# Side-chain swaps in a minibinder against a Luteococcus endonuclease domain-containing protein

The target was an endonuclease domain-containing protein from Luteococcus.

Target sequence: MPAHAVDDIDVALRCAWWCLPRDELVMVCDSLMHQELATREEIRTALCGLRGVADFMERCDTAESGTESLVRLRLRRRGIELKPQVDIGGVGRVDFLVGERLVIEVDSKAHHTGEENYRKDREWDLKLVALGYVVVRLTYGQVMFHWHEAEPHLLAILRRGDQWWGSRKGARTGLDK

Starting binder sequence: SEEERKFLLKEAKETLKEIEEEAKKHGVKPSMGFFLLHFLHKISGTPFSKSQKVKEFMAAVLIGRAESQ

Predicted structure:
């Protein structure tokens, strides 16, 4: 007999449906998928028959780390739409794009050690800035432990409208108006 | 394996300590989801990160939370 079609994680997910806030369950599920501990289909099957599962599964993203999920959920709770895993020509795939030009990158502290990784991140950011993007790079600690310090700065950027290509020009060039 | 169990137990204890310290600093109760997220992060990239023991640990934590409800 296999280890069961319904193993411990299947039972655990159904229990979590009733005892964890939905946002936390999304974070856990995204982490499970990201680390290849469970597939999207396994999660959907474990939760099969519960009311609201389809909407819940739409909130989950297999391409995101748990910290990326946390950033996404926090900003969406504030009514901010963002697009995950966006390909930007000439650079590569960024973690999030907000509006047209605000790129948010979320570092994983566990995988980014040493000077070479810092250099690659700085080169990556320079390419984005050279193309006219506004770039915000969040550390693991900022996301996990110091969000209250980081969030006001993100909101200030959004409040100015810097996520849109024309906003800074219009605000500064009264001559065009 | 015993090495794996010791590693996971050690990382779980450190995770709990870190989460409790941050929760106390901000005057909030630690979140189970936040604990699991941080635990998975701490073990990511290690040889044990995808093991059956990790799945068993997470299941035990989640089932225990449901039983306390």
């Amino acid at each position: 007999m296999p280890a069961h079609a319904v193993d411990d994680i299947d039972v655990a997910l159904r229990c979590a449906w009733w005892c964890l806030p939905r946002d936390e369950l999304v974070m856990v599920c995204d982490s499970l998928m990201h680390q290849e501990l469970a597939t999207r289909e396994e999660i959907r099957t474990a939760l099969c028959g519960l009311r609201g599962v389809a909407d819940f599964m739409e909130r989950c993203d297999t391409a995101e780390s748990g910290t990326e999920s946390l950033v996404r959920l926090r900003l969406r709770r504030r009514g901010i739409e963002l697009k995950p895993q966006v390909d930007i020509g000439g650079v590569g795939r960024v973690d999030f794009l907000v509006g047209e030009r605000l790129v948010i990158e979320v570092d994983s502290k566990a995988h980014h050690t040493g000077e070479e990784n810092y250099r690659k991140d700085r080169e990556w950011d320079l390419k984005l800035v050279a193309l006219g993007y506004v770039v915000v790079r969040l550390t693991y600690g900022q996301v996990m432990f110091h969000w209250h310090e980081a969030e006001p700065h993100l909101l200030a950027i959004l409040r100015r409208g810097d996520q849109w290509w024309g906003s800074r020009k219009g605000a500064r060039t009264g001559l065009d108006k | 394996s015993e090495e794996e169990r010791k590693f996971l137990l050690k990382e779980a204890k450190e995770t709990l300590k870190e989460i409790e310290e941050e929760a106390k600093k901000h005057g909030v109760k630690p979140s189970m989801g936040f604990f699991l997220l941080h635990f998975l992060h701490k073990i990511s990239g290690t040889p044990f990160s995808k093991s059956q023991k990790v799945k068993e640990f997470m299941a035990a934590v989640l089932i225990g939370r449901a039983e306390s409800q």

Every structure and binding outcome reported here came from computation rather than experiment.

## 1. Leucine 37 to arginine

The variant with binder leucine 37 changed to arginine was expected to bind far more weakly than the starting design. In helix 2, Leu37 had rested against target Gly66 and Met144, whereas the variant could not be placed reliably on the target. A charged group probably suited this largely nonpolar site poorly. The starting sequence remained the working design.

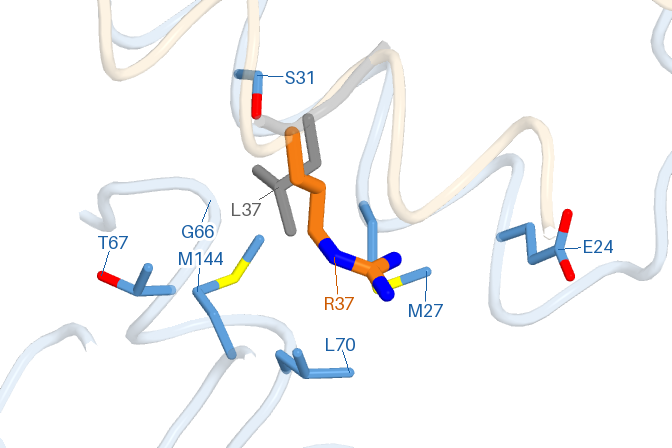
Leucine 37 (gray) to arginine (orange), overlaid on the earlier pose, with target residues including Gly66 and Met144 in blue. Throughout, dashed lines are the polar contacts of just the one model drawn; the description keeps to bonds found in a majority of the models.

## 2. Methionine 58 to lysine

With methionine 58 changed to lysine, the binder was predicted to outbind the working design by a wide margin. Met58, in helix 3, had touched target Leu32. Lys58 instead lay against target Asp8, Val11 and Ala12 and formed a salt bridge with Asp8. Lysine's hydrocarbon stem and positive tip plausibly suited a patch with nonpolar residues beside an acid.

The binder also shifted, bringing its Met32, Leu40 and Ser44 against target Cys19, Leu32 and Gln35, respectively. Binder Lys50 lost its packing and salt bridge with target Glu36, and binder Lys55 lost its hydrogen bond to the backbone of target Leu37. The gain may therefore have reflected the whole rearrangement. The swap was carried forward.

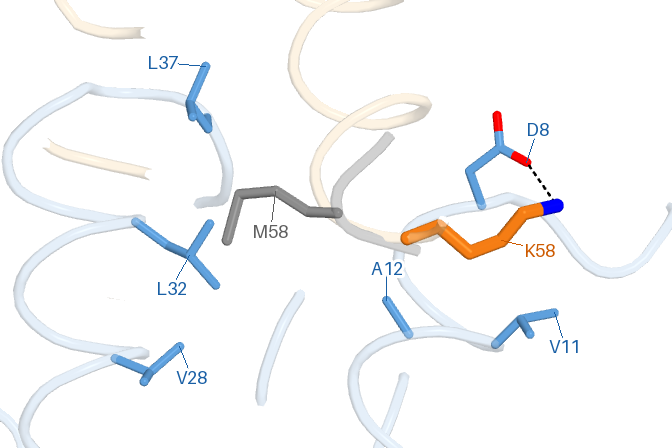
Methionine 58 to lysine, with target Asp8, Val11, Ala12 and Leu32.

## 3. Histidine 26 to lysine

This trial concerned binder histidine 26 to lysine, which greatly hurt predicted binding. In the working design, His26 of helix 1 lay against target His148, but the variant had no dependable binding arrangement. A flexible, charged chain may have been a poor substitute for the ring. His26 was kept.

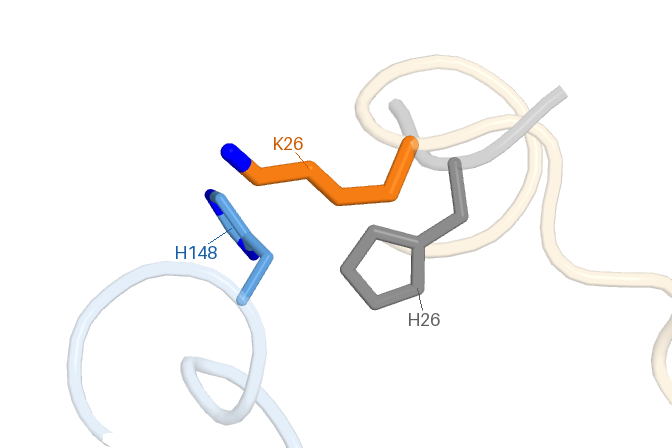
Histidine 26 to lysine, overlaid on the earlier pose, with target His148.

## 4. Histidine 38 to aspartate

For binder histidine 38 to aspartate, the computed verdict was essentially unchanged binding. His38, in helix 2, had hydrogen-bonded to target Tyr140 and packed against both Tyr140 and Phe145. Asp38 instead met target Lys109 in a salt bridge, which apparently offset the loss. The swap was not adopted.

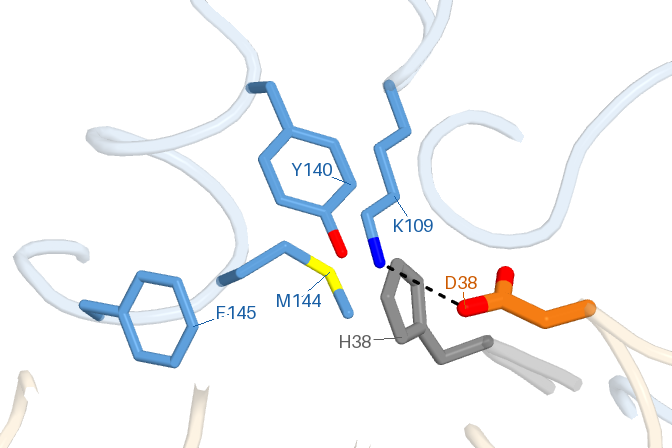
Histidine 38 to aspartate, with target Lys109, Tyr140 and Phe145.

## 5. Serine 31 to threonine

Binder serine 31 was changed to threonine, and predicted affinity fell sharply. Ser31, in the loop before helix 2, had hydrogen-bonded to target Glu24. No convincing complex emerged with Thr31. Threonine retains a hydroxyl, so its extra methyl group may have crowded the loop or misdirected that bond. Ser31 stayed.

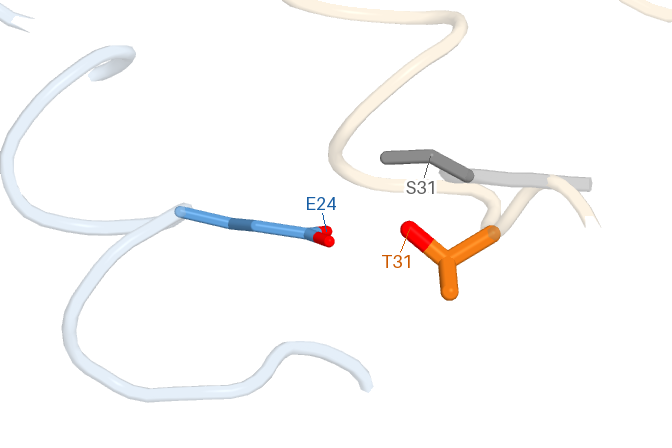
Serine 31 to threonine, overlaid on the earlier pose, with target Glu24.

## 6. Lysine 25 to glycine

The binder variant carrying lysine 25 to glycine was expected to bind much more weakly than the working design. Lys25 had no consistent target contact, so lost contacts did not explain why the variant's placement became uncertain. Glycine's flexibility may have destabilized helix 1. The swap was dropped.

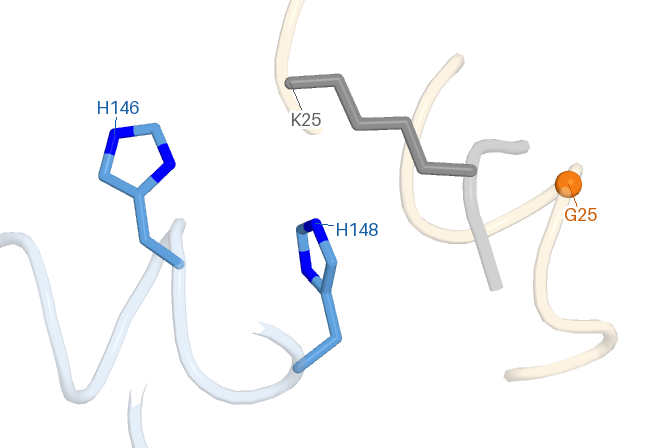
Lysine 25 to glycine, overlaid on the earlier pose, with target His146 and His148.

## 7. Glycine 45 to threonine

With glycine 45 changed to threonine, the binder was predicted to fall far short of the working design. Gly45, in the loop after helix 2, had grazed target His111, while Thr45 held no lasting contact. The binder moved, and its Phe34 separated from target Leu70. The loop may have needed a backbone shape that a branched residue adopts poorly. Gly45 was retained.

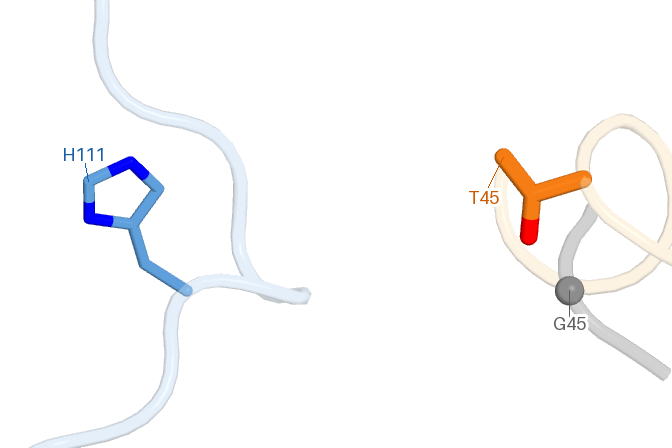
Glycine 45 to threonine, with target His111.

## 8. Leucine 37 to methionine

The next swap, binder leucine 37 to methionine, left predicted binding about the same. Leu37 contacted target Gly66, Thr67 and Met144 in the working design, and Met37 exchanged the Thr67 contact for one with target Met27. A similarly sized nonpolar chain seemed to serve equally well. The working design kept leucine.

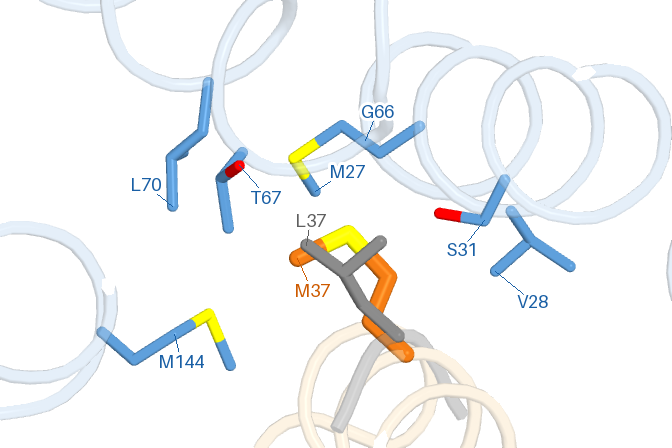
Leucine 37 to methionine, with target Met27, Gly66, Thr67 and Met144.

## 9. Glutamate 11 to lysine

For binder glutamate 11 to lysine, the computed verdict was much weaker binding. Glu11, in helix 1, had no persistent partner on the target, yet the variant lacked a reliable docking position. The contacts offered no explanation, although reversing the charge might have disturbed the binder's own fold. Glu11 remained.

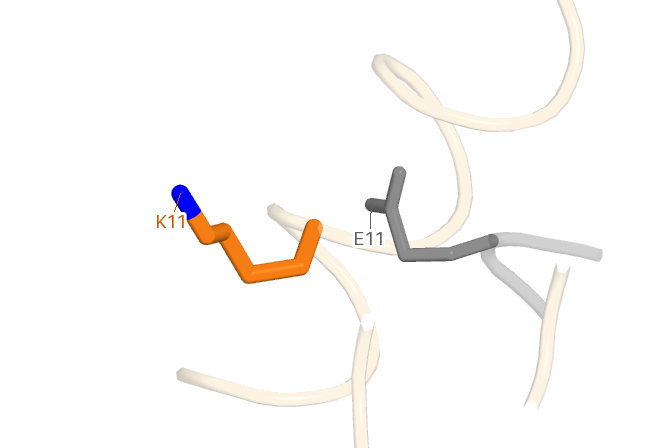
Glutamate 11 to lysine, overlaid on the earlier pose, with no target residue near enough to draw.

## 10. Phenylalanine 34 to leucine

Binder phenylalanine 34 was changed to leucine, and predicted affinity dropped steeply. Phe34, in helix 2, had pressed against target Met27 and Leu70, but the variant gave no trustworthy complex. The smaller leucine may have given up the ring's reach without offering another interaction in return. It was discarded.

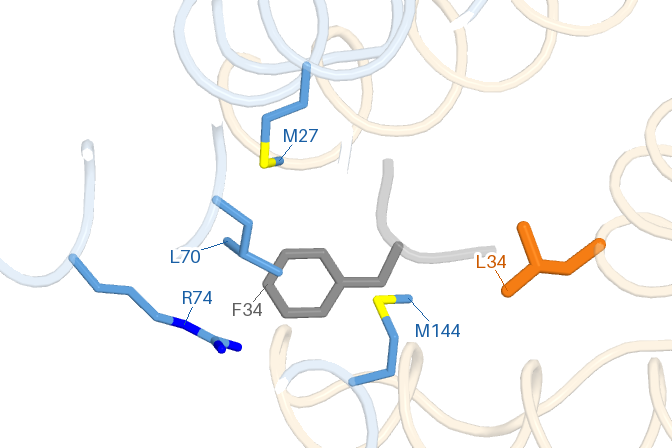
Phenylalanine 34 to leucine, overlaid on the earlier pose, with target Met27 and Leu70.

## 11. Phenylalanine 34 to glutamate

The binder variant carrying phenylalanine 34 to glutamate was expected to bind about as tightly as the working design. Glu34 lost the contact with target Met27, kept that with Leu70 and formed a salt bridge with target Arg74. Elsewhere, binder Glu22 and Leu37 parted from target Phe145 and Gly66, respectively, and binder His38 lost its hydrogen bond to target Tyr140. The new charge pair, unavailable to leucine, probably balanced these losses. Phe34 stayed in place.

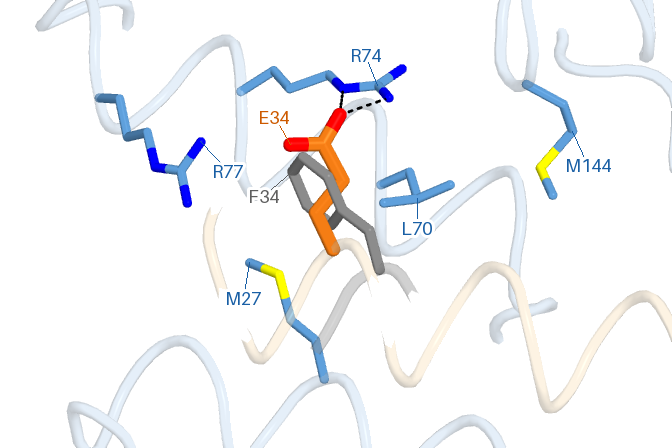
Phenylalanine 34 to glutamate, with target Met27, Leu70 and Arg74.

## 12. Glutamate 22 to glutamine

With glutamate 22 changed to glutamine, the binder was predicted to underperform the working design severely. Glu22, in helix 1, had leaned on target Phe145, whereas the variant's binding mode was unresolved. Glutamine is nearly the same size, so packing alone did not explain the result, and the negative charge may have mattered. The swap was set aside.

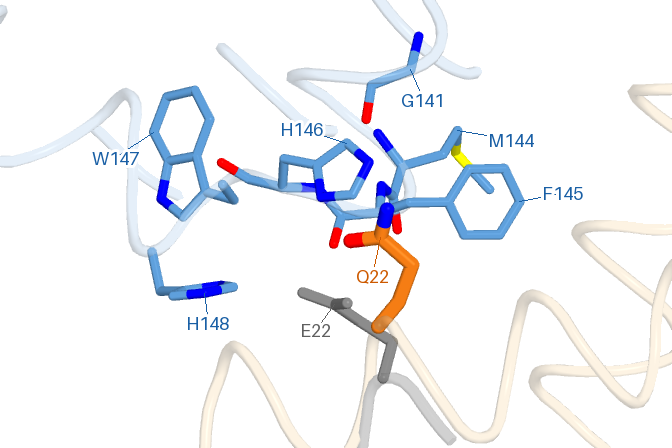
Glutamate 22 to glutamine, overlaid on the earlier pose, with target Met144, Phe145 and His148.

## 13. Phenylalanine 57 to leucine

This trial turned to binder phenylalanine 57 to leucine, which greatly weakened modelled binding. From helix 3, Phe57 had nestled among target Ile9, Ala12, Val28 and Leu32. With Leu57, no well-defined complex was obtained, possibly because leucine was too small to fill this hydrophobic site. Phe57 was kept.

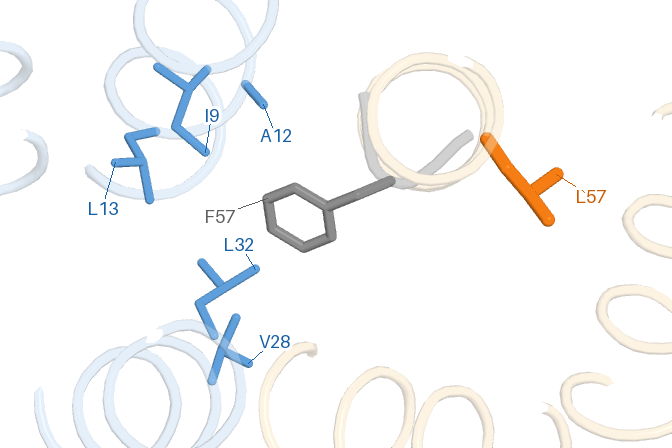
Phenylalanine 57 to leucine, overlaid on the earlier pose, with target Ile9, Ala12, Val28 and Leu32.

## 14. Leucine 37 to phenylalanine

For binder leucine 37 to phenylalanine, the computed verdict was roughly steady binding. Phe37 preserved leucine's contacts with target Gly66, Thr67 and Met144 and also reached target Met27, Ser31 and Tyr140. The site appeared to accept varied nonpolar shapes without rewarding extra bulk. The swap was not carried forward.

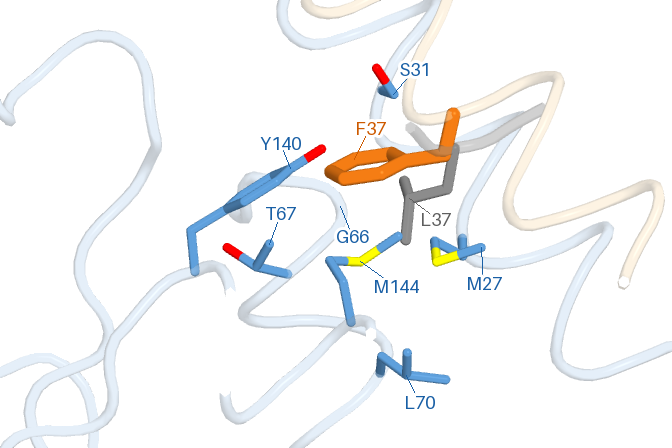
Leucine 37 to phenylalanine, with target Met27, Ser31, Gly66, Thr67, Tyr140 and Met144.

## 15. Lysine 53 to tyrosine

Binder lysine 53 was changed to tyrosine, and predicted affinity worsened greatly. Lys53, in helix 3, had lain against target Leu37, but the variant could not be positioned with confidence. A rigid ring may not have fitted where the slender lysine did. Lys53 was retained.

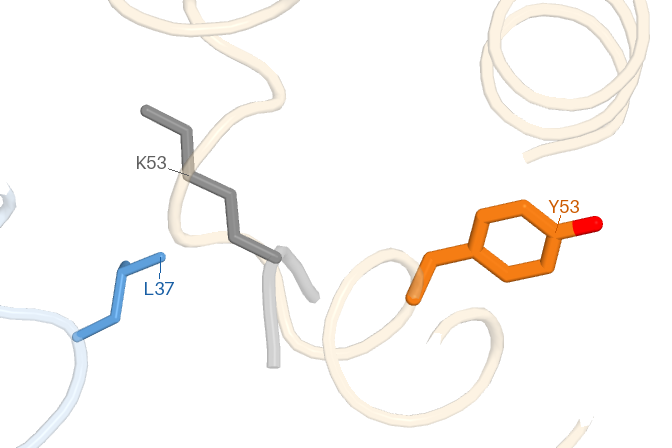
Lysine 53 to tyrosine, overlaid on the earlier pose, with target Leu37.

## 16. Serine 51 to glutamate

The binder variant carrying serine 51 to glutamate was expected to bind more tightly than the working design. Ser51 had no stable target contact, and Glu51 only brushed target Ala5, so contacts explained little of the gain. Glutamate favors helices more than serine does and may have steadied the beginning of helix 3. The swap joined Lys58 in the working design.

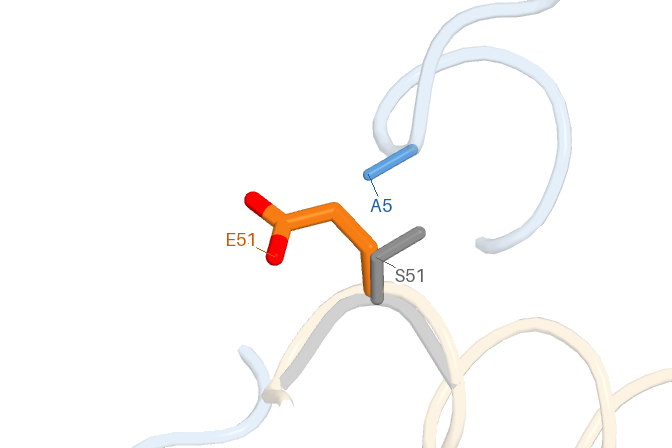
Serine 51 to glutamate, with target Ala5.

## 17. Histidine 38 to aspartate, with Glu51 present

With histidine 38 changed to aspartate, the binder was predicted to bind less well than the updated working design. Asp38 formed a salt bridge with target Lys109 and kept a hydrogen bond to target Tyr140, but lacked histidine's packing against Tyr140 and Phe145. Binder His26 gained contact with target Phe145, while binder Leu37 and His41 lost target Met144 and Tyr140, respectively. The exchange that had been even in trial 4 apparently cost more packing in this background. His38 stayed.

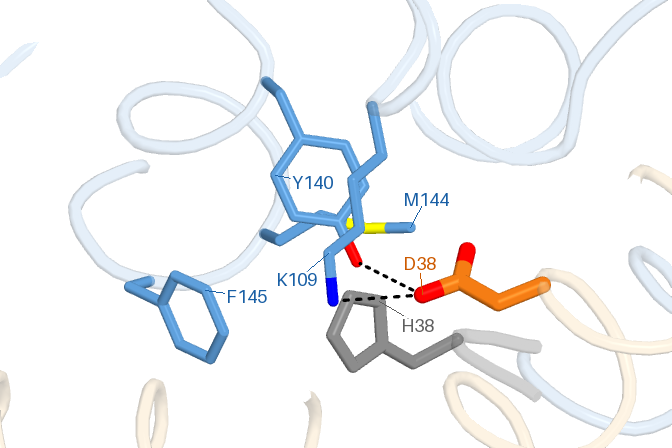
Histidine 38 to aspartate, with target Lys109, Tyr140, Met144 and Phe145.

## 18. Proline 30 to phenylalanine

This trial examined binder proline 30 to phenylalanine, which made little difference to predicted binding. Neither residue engaged the target consistently from this loop position, which probably explained the tolerance. The swap was not adopted.

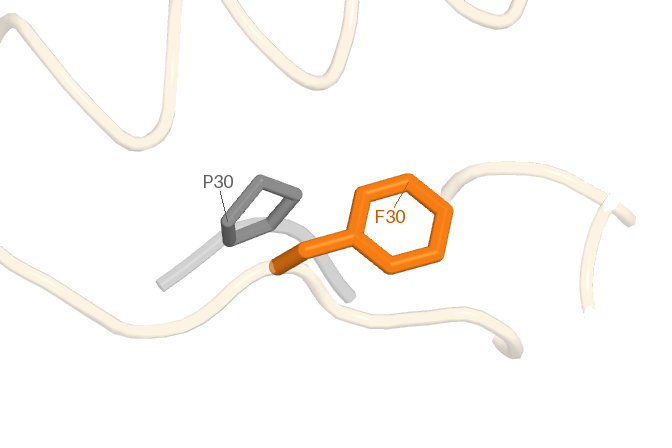
Proline 30 to phenylalanine, with no target residue near enough to draw.

## Final design and target preferences

The best design combined methionine 58 to lysine with serine 51 to glutamate. It had a confidently modelled interface and was predicted to bind far better than the starting design.

Final binder sequence: SEEERKFLLKEAKETLKEIEEEAKKHGVKPSMGFFLLHFLHKISGTPFSKEQKVKEFKAAVLIGRAESQ

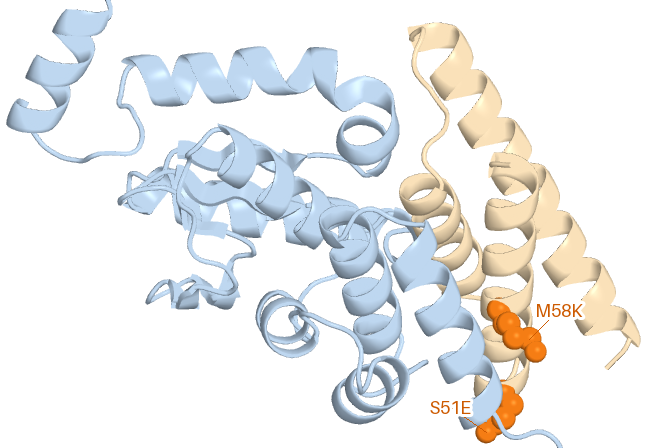
The final complex, with the target in pale blue, the binder in pale orange and the changed side chains, Glu51 and Lys58, as orange spheres.

The predictions favored an interface carried mainly by binder helices 2 and 3. In helix 3, they favored a large aromatic residue at position 57 against target Ile9, Ala12, Val28 and Leu32, and lysine at 58 paired with target Asp8. Lysine was preferred to tyrosine at 53, and glutamate to serine at 51.

In helix 2, binder position 37 called for a nonpolar side chain near target Gly66 and Met144, with leucine, methionine and phenylalanine about equal. Position 34 accepted either phenylalanine against target Leu70 or glutamate that also paired with target Arg74. Histidine was the safer choice at 38, beside target Tyr140 and Phe145. Just before this helix, the predictions favored serine at 31, hydrogen-bonded to target Glu24.

The predictions argued against arginine at binder position 37, leucine at 34 or 57, and threonine at 31 or 45. They also favored leaving Glu11, Glu22, Lys25 and His26 of binder helix 1 in place, since each swap tried there was costly, even where the original side chain made no consistent contact with the target.